The target is a Tubby C-terminal-like domain-containing protein from Rotaria.

Target sequence: MTSAGIRRFQIEEHPTSLDQKFSIMDEDDNCLYTVKSTFFALGDKLTVMDSHGTELFKIRQQLKHIHLTFHIYNATSNDDNEDSKLASVKQVGFPLKHTLEIQSAYGDYSMKRNGGMTSSEYTLSKDDIQIAAIKRKCPAFAERYTVDIDERVHERDIPFILTLVITLWCAQRYRGQGSGS

Starting antibody Fv, numbered sequentially along each chain: VH: EVQLQESGPSLVKPSQTLSLTCSVTGDSITSGIWSWIRKFPGNKLEYMGYIDSDGDTGYHPSLKSRISITRDTSKNQYYLQLNSVTTEDTATYYCARINSSYWGQGTSVTVSS VL: DIVLTQSPATLSVTPGDSVSLSCRASQSPLVPVHWYQQKSHESPRLLIKYDDELESGIPSRFSGSGSGTDFTLSINSVETEDFGMYFCQQSYNLLPTFGGGTKLEIK

This is the structural model for those sequences.
Amino acid sequence: MTSAGIRRFQIEEHPTSLDQKFSIMDEDDNCLYTVKSTFFALGDKLTVMDSHGTELFKIRQQLKHIHLTFHIYNATSNDDNEDSKLASVKQVGFPLKHTLEIQSAYGDYSMKRNGGMTSSEYTLSKDDIQIAAIKRKCPAFAERYTVDIDERVHERDIPFILTLVITLWCAQRYRGQGSGS
Amino acid sequence: EVQLQESGPSLVKPSQTLSLTCSVTGDSITSGIWSWIRKFPGNKLEYMGYIDSDGDTGYHPSLKSRISITRDTSKNQYYLQLNSVTTEDTATYYCARINSSYWGQGTSVTVSS
Amino acid sequence: DIVLTQSPATLSVTPGDSVSLSCRASQSPLVPVHWYQQKSHESPRLLIKYDDELESGIPSRFSGSGSGTDFTLSINSVETEDFGMYFCQQSYNLLPTFGGGTKLEIK
Repeated sequence: MTSAGIRRFQIEEHPTSLDQKFSIMDEDDNCLYTVKSTFFALGDKLTVMDSHGTELFKIRQQLKHIHLTFHIYNATSNDDNEDSKLASVKQVGFPLKHTLEIQSAYGDYSMKRNGGMTSSEYTLSKDDIQIAAIKRKCPAFAERYTVDIDERVHERDIPFILTLVITLWCAQRYRGQGSGS
Repeated sequence: EVQLQESGPSLVKPSQTLSLTCSVTGDSITSGIWSWIRKFPGNKLEYMGYIDSDGDTGYHPSLKSRISITRDTSKNQYYLQLNSVTTEDTATYYCARINSSYWGQGTSVTVSS
Repeated sequence: DIVLTQSPATLSVTPGDSVSLSCRASQSPLVPVHWYQQKSHESPRLLIKYDDELESGIPSRFSGSGSGTDFTLSINSVETEDFGMYFCQQSYNLLPTFGGGTKLEIK
């Protein structure tokens, strides 16, 4: 990340809520986005909404892949089928599984943990250029992410980037595949 | 440098299946999203569908009942199959990496009796 | 889905003129808009990516702008090699849509 300005966001988990599983705030604590989840502890089916309750993105775990995989769908469609897919998020970097690779309508991104398995810091890059830094905390068993996004990133892309950060949580809370399809 | 090249027939009869091959060099088709696009007479472009790095596909809704995109990773090729063609399928067909300058040269396909 | 309407359909200009090509989306896209050029007997070439980023190797006389539903490709001082078709493209999903195109031709 350059010495240029950043935009800072906070993502806060609410472990006992489904309708506001996460709240996403700007630096002034204005709630810009909320995330609802089908399940309290699983990250396989989530929906990201704006401050007016308009659905923006749906995150759905895919079970028929060798790598842990999530699809992100455009939620403004009246149809949640495969043809509304915006992105595929895949966990790679065996055996540490420290990287998420993203192919999307926004471009190609990579999210990498900085350092070893215990690191709480991640770098998000687009086309191998760092565009965001993520710091993860888990006070009192609730996740909190601080997301610093390069000021030059287009404002339209920010909700999608914040959705990618939610997929970090999803990758730690995936639905098991042992007996499923 | 990534290069794409389409190959296949230039003439197909109505009701037959159009089959095209895209040969990719300079990059693996398991890296990225690879697509088929066509340009109709009159310069209208239509995005037909894609195959991603995992082999998952997505198709334009108007074509979904008769299109298939597949790949052979050992040959670094991906394929278009369009069933039950009509004269309205006459177009120049391109393979391309999504949202990029990496397009094949295009192959002209005429559907006529 | 999103329909992209490009106007005008044909634009006749003299080399040296500056022009703007319009692309209007039926609703605000969630994803970036791209612009392509296609000359006769050539494949489309990416000019502008992500609304306003100039693709490597593209002359600086090309620029992109826009927000909401209205997007513009500008060409300052058109050169003879610029004549051809221009398409905008957006992705509502991984299945992009193209505008109908604007033909830039010599007056």

The structures and every verdict on binding here come from computation, with no experimental measurement behind them.

Round 1 is VH Asp52→Trp, in CDR-H2, where the aspartate forms a salt bridge with Lys85 in a target loop. Predicted binding is sharply reduced, and the complex has no reliable pose. Trading a compact acid for a bulky, neutral ring probably costs both the charge pairing and the fit. The starting design remains the current lead.

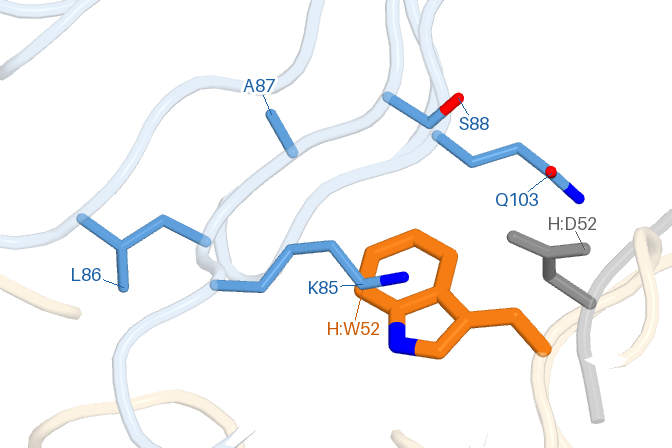
VH Asp52→Trp near target Lys85, Leu86 and Gln103, with the old side chain gray, the new one orange and target residues blue. Dashes in these pictures mark polar contacts in a single prediction; the text follows the consensus of the predictions, so the two can differ.

Round 2 combines VH Tyr50→Asp + VL Leu30→Val + VL Val31→Gln. VH Tyr50 rests against target Lys85. In CDR-L1, Leu30 makes a backbone hydrogen bond to target Tyr106, and Val31 lies on target Ala105 and Tyr106. The set is predicted to diminish binding severely and is dropped. No dependable pose emerges; lost nonpolar surface is a plausible cause, though no single edit can be blamed.

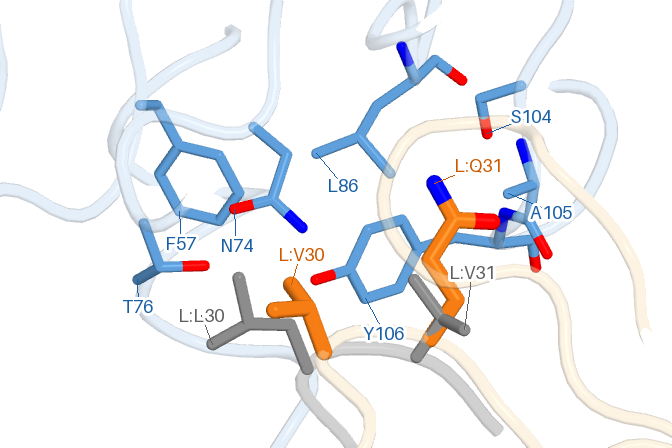
VL Leu30→Val + VL Val31→Gln, laid onto the earlier pose, near target Phe57, Ala105 and Tyr106.

Round 3 tries VH Gly58→Asn, at a CDR-H2 glycine that only grazes target Asp83. Predicted binding is greatly reduced, so the glycine stays. The placement becomes uncertain, which so faint a contact does not explain. There may be little room for a side chain, or the backbone may need glycine's flexibility.

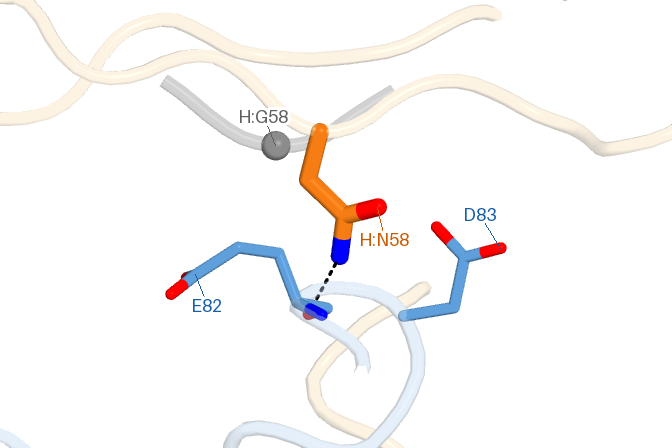
VH Gly58→Asn beside target Glu82 and Asp83.

Round 4 moves to CDR-L3 with VL Tyr92→Trp + VL Leu94→Phe. Tyr92 lies against target Asn74 and hydrogen-bonds to it, Thr76 and Ser77. Leu94 pairs its backbone with target Lys85 and contacts that residue, Leu86, Ser104 and Ala105. The pair is discarded, with predicted binding much reduced. No convincing complex forms, perhaps because larger rings crowd a closely fitted loop.

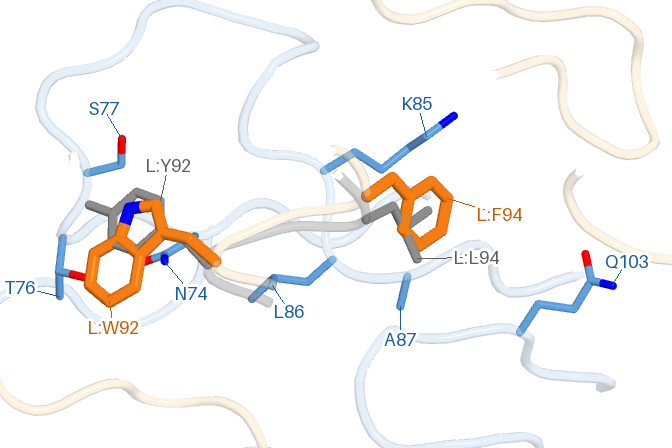
VL Tyr92→Trp + VL Leu94→Phe near target Asn74, Thr76, Lys85 and Leu86.

Round 5 is VH Asp52→Glu + VL Tyr50→Asp + VL Asp52→Lys. The VH aspartate pairs with target Lys85. In CDR-L2, Tyr50 covers target Tyr106, Gly107 and Lys126, while Asp52 hydrogen-bonds to target His154. Predicted binding is reduced by a wide margin, and the edits are set aside. The pose is unresolved. Losing the aromatic cover or reversing a charge could be responsible, so glutamate cannot be judged separately.

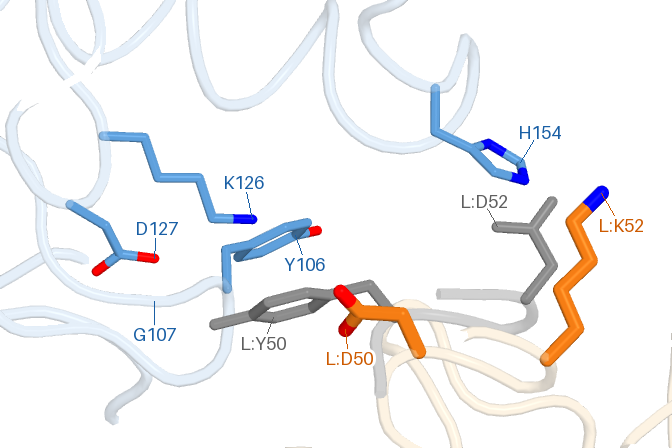
VL Tyr50→Asp + VL Asp52→Lys near target Tyr106, Lys126 and His154.

Round 6 brings VH Ser53→Asn + VH Asp54→Trp + VL Tyr92→Thr. In CDR-H2, Ser53 hydrogen-bonds to target Lys90 and Gln103, and Asp54 sits against target His65 while forming a salt bridge with Lys90. VL Tyr92 holds target Asn74, Thr76 and Ser77. These edits are predicted to diminish binding heavily and are not kept. No trustworthy pose remains, possibly because polar contacts are disturbed on both chains at once.

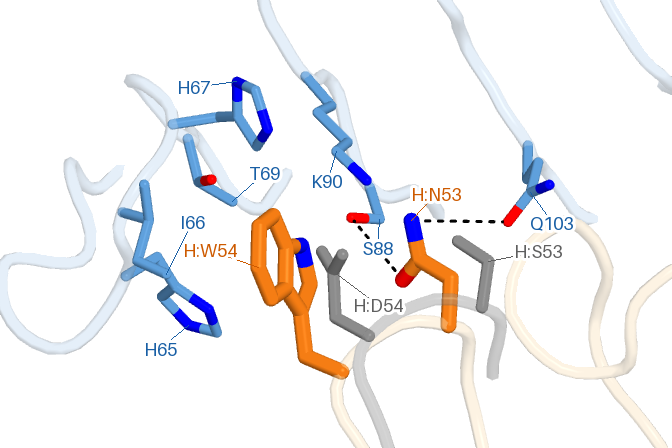
VH Ser53→Asn + VH Asp54→Trp near target His65, Lys90 and Gln103.

Round 7 pairs VH Asn99→Arg + VL Val31→Ile. Asn99, in CDR-H3, just brushes target Ala105, and Val31 rests on target Ala105 and Tyr106. Predicted binding is improved, and this becomes the current lead. Arg99 forms a salt bridge with Asp108 on a target strand, while Ile31 lightly touches target Leu86, Ala105 and Tyr106. The pose shifts: VH Asp52 leaves target Lys85 to join VH Asp56 at Lys90, and VH Tyr50 moves onto target Gln103, which VH Ser53 releases. The long cation reaching an acid is the likeliest benefit, although the edits are not separated.

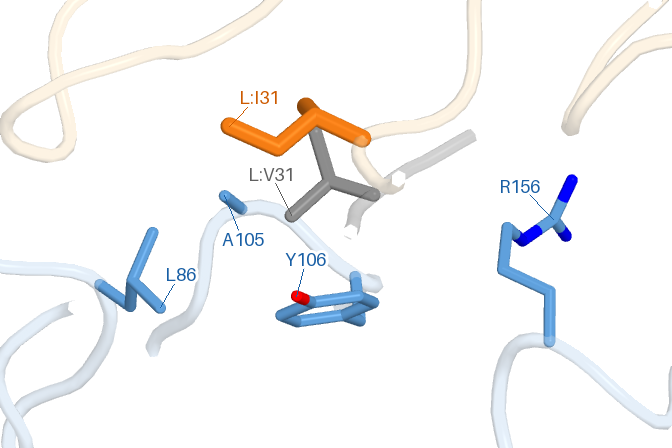
VL Val31→Ile near target Leu86, Ala105, Tyr106 and Arg156.

Round 8 tests VL Ser91→Trp, where the CDR-L3 serine makes only glancing contact with target Ala105. Predicted binding is strongly reduced, and the current lead keeps its serine. The ring does settle on Ala105, VH Arg99 gains a hydrogen bond to the target Ser104 backbone, and VL Glu53 pairs with target Lys126. However, VH Tyr50 loses target Gln103 and VL Tyr50 loses target Asp127. In this setting, accommodating the ring may cost more than it returns.

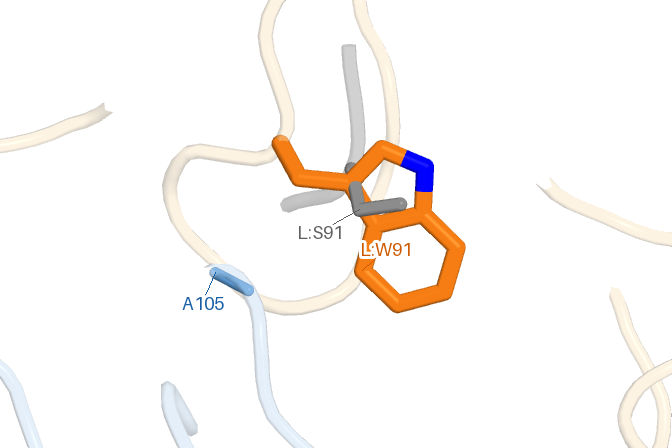
VL Ser91→Trp beside target Ala105.

Round 9 is VL Pro29→Ser, at a CDR-L1 position with no lasting target contact. The edit is predicted to diminish binding greatly and is left behind. Serine makes no stable contact either, yet VH Asp52 returns to target Lys85, VH Asp56 loses Lys90, and VH Ser53 and Lys64 engage target Gln103 and Asp83. The contacts do not explain the loss; an indirect effect on loop shape is possible.

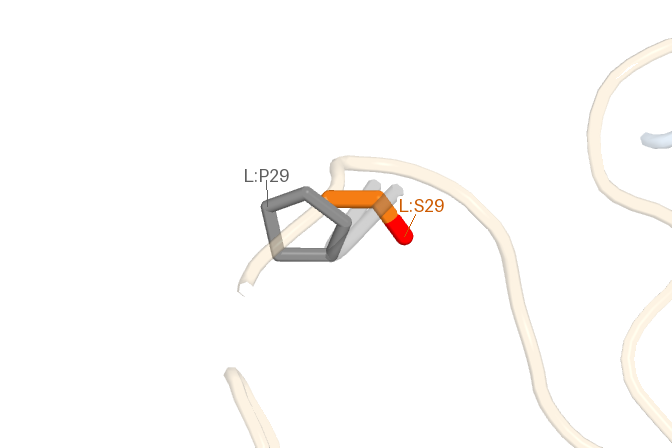
VL Pro29→Ser, with no target residue close enough to be drawn.

Round 10 tries VL Pro32→Glu, where the CDR-L1 proline nestles against target Tyr106 and the helix residue Arg156. Predicted binding is again far reduced, and the edit is dropped. No reliable pose is found. Despite the nearby arginine, this spot seems to need compact nonpolar contact, and a glutamate could be costly to bury.

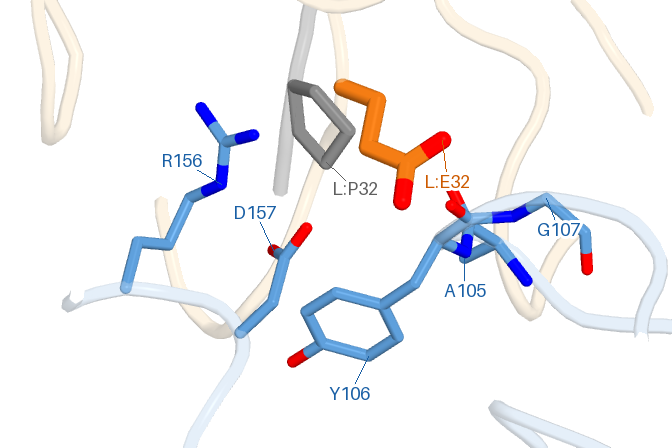
VL Pro32→Glu, laid onto the earlier pose, near target Tyr106, Arg156 and Asp157.

Round 11 combines VL Pro29→Ser + VL Pro32→Val + VL Asn93→Ser. Pro29 is clear of the target, and Pro32 lies on target Tyr106 and Arg156. Asn93, in CDR-L3, touches target Asp83 and hydrogen-bonds to the backbone at Glu82 and Lys85. Together they are predicted to boost binding, and all pass into the current lead. Val32 keeps the proline's partners, Ser93 hydrogen-bonds to the target Asp83 backbone and touches Ser84, and Ser29 stays out of contact. As the pose shifts, VH Asp52 and Asp56 leave target Lys90, VH Ser53 regains target Gln103, and VH Asp54 and Asp56 engage target His65. Since Ser29 alone was unfavorable, the gain presumably comes from the other edits or from the combination.

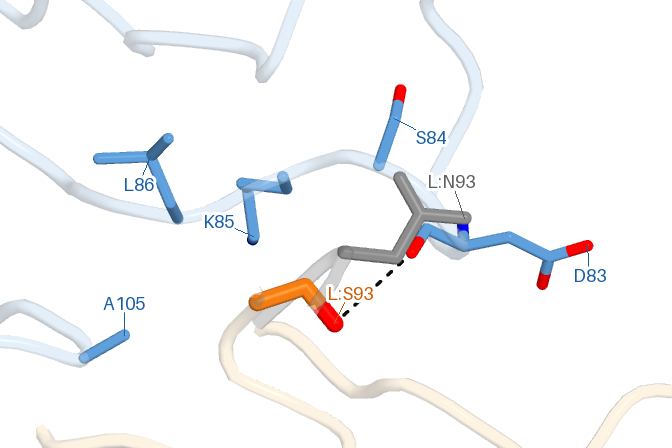
VL Asn93→Ser, with the old binder laid onto the new pose, near target Asp83, Ser84 and Lys85.

Round 12 is VH Gly58→Leu + VH Arg99→Asn. Gly58 skims target Glu82, while Arg99 pairs with target Asp108 and hydrogen-bonds to the Ser104 backbone. Predicted binding is severely reduced, so neither edit is retained. The pose is no longer well defined. Losing the salt bridge probably hurts, but a side chain at VH position 58 was already unfavorable alone and could be enough.

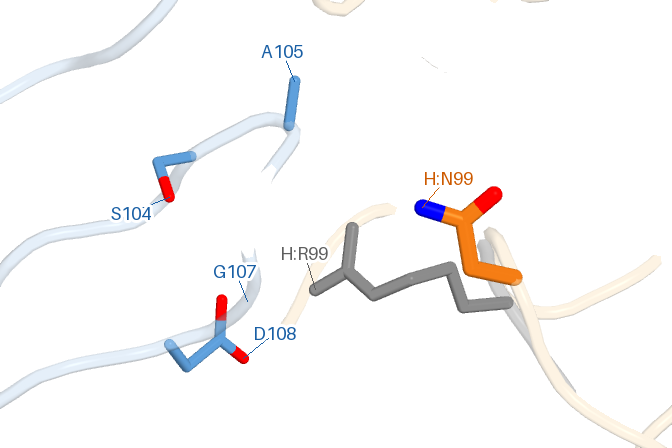
VH Arg99→Asn near target Ser104, Gly107 and Asp108.

Round 13 tests VL Ser93→Phe + VL Leu94→Tyr. Ser93 contacts target Asp83 and Ser84, and Leu94 pairs backbones with target Lys85 while touching Leu86 and Ser104. The pair is predicted to diminish binding markedly, leaving the current lead in place. No credible pose results. As in round 4, aromatic bulk may keep CDR-L3 from approaching the target backbone.

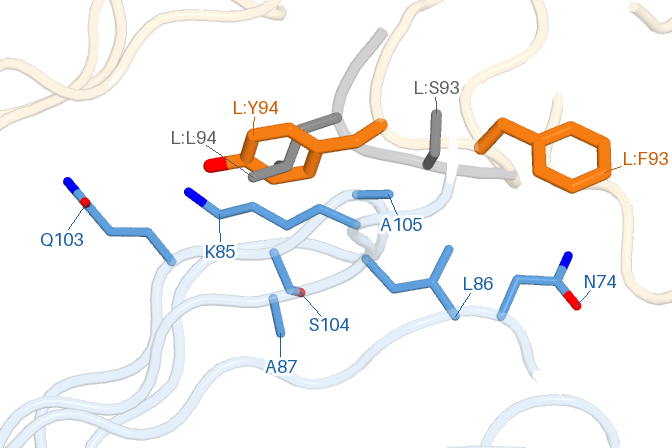
VL Ser93→Phe + VL Leu94→Tyr near target Asn74, Lys85, Leu86 and Ser104.

Round 14 returns to VL Ser91→Trp, with the serine now resting on target Ala105. This time predicted binding is improved, and the variant becomes the current lead. Trp91 lies against Ala105, and VH Arg99 adds contact with target Gly107. The background differs from round 8 only by the round 11 edits, which may have positioned the loops so that the ring fits without displacing other contacts.

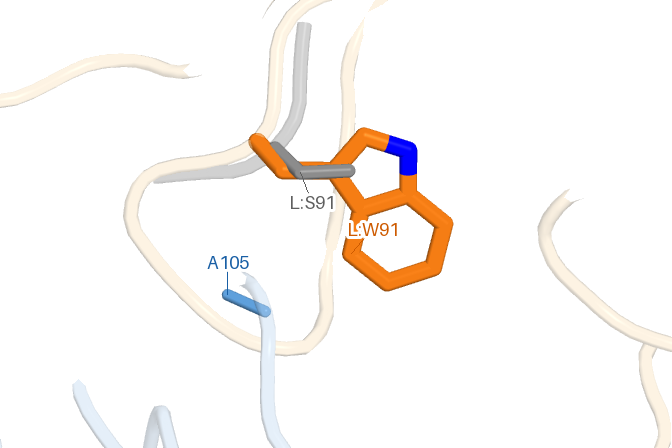
VL Ser91→Trp next to target Ala105.

Round 15 is VH Asp54→His + VL Val32→Leu. Asp54 touches target His65 and pairs with Lys90, while Val32 sits on target Tyr106 and Arg156. Predicted binding is greatly reduced, and both edits are dropped. His54 touches target Lys90 and hydrogen-bonds to Glu101, but the salt bridge is gone. Leu32 keeps its partners, yet VL Leu30 and Ile31 lose their backbone hydrogen bonds to target Tyr106 and Arg156. The lost charge pair, a CDR-L1 pushed away by the longer side chain, or both could be responsible.

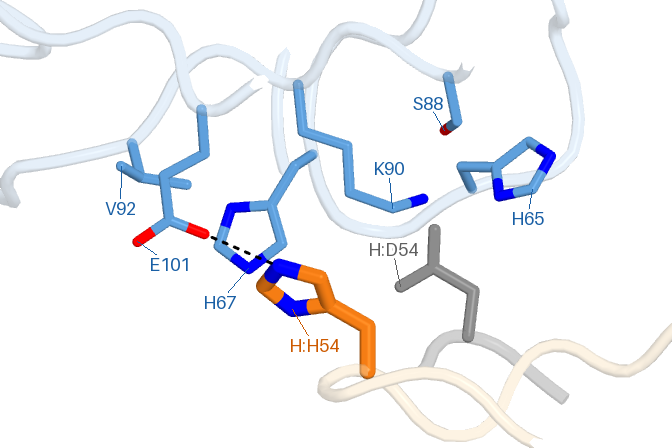
VH Asp54→His near target His65, Lys90 and Glu101.

The best design overall comes from round 14 and carries VH Asn99→Arg + VL Pro29→Ser + VL Val31→Ile + VL Pro32→Val + VL Ser91→Trp + VL Asn93→Ser. Its predicted binding is greatly improved over the start, and its interface is modelled with confidence.

Final design: VH: EVQLQESGPSLVKPSQTLSLTCSVTGDSITSGIWSWIRKFPGNKLEYMGYIDSDGDTGYHPSLKSRISITRDTSKNQYYLQLNSVTTEDTATYYCARIRSSYWGQGTSVTVSS VL: DIVLTQSPATLSVTPGDSVSLSCRASQSSLIVVHWYQQKSHESPRLLIKYDDELESGIPSRFSGSGSGTDFTLSINSVETEDFGMYFCQQWYSLLPTFGGGTKLEIK

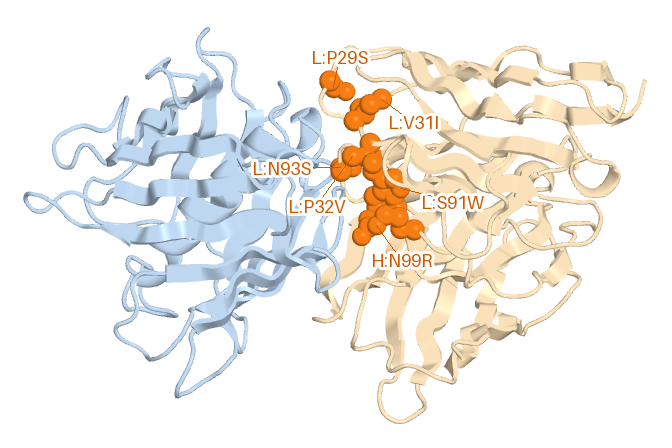
The final complex, with the target pale blue, the binder pale orange and side chains that differ from the start as orange spheres.

Against this target, the predictions favor matched charges: aspartates at VH 52 and 54 for target Lys85 and Lys90, arginine at VH 99 for target Asp108, and the retained VL Asp51 for target Arg156. They also favor nonpolar cover over target Ala105 to Gly107, with a compact residue such as valine at VL 32, tyrosine at VL 50 and, only with suitable neighbors, tryptophan at VL 91. Along target Asp83 to Leu86, the preferred arrangement is a small polar residue at VL 93 and leucine at VL 94, close enough for backbone hydrogen bonds, with VL Tyr92 against target Asn74.

The predictions argue against tryptophan at VH 52, glutamate at VL 32 and replacing VH Gly58. On evidence from combined edits only, they also discourage aromatics at VL 93 and 94 and removing the acid at VH 54.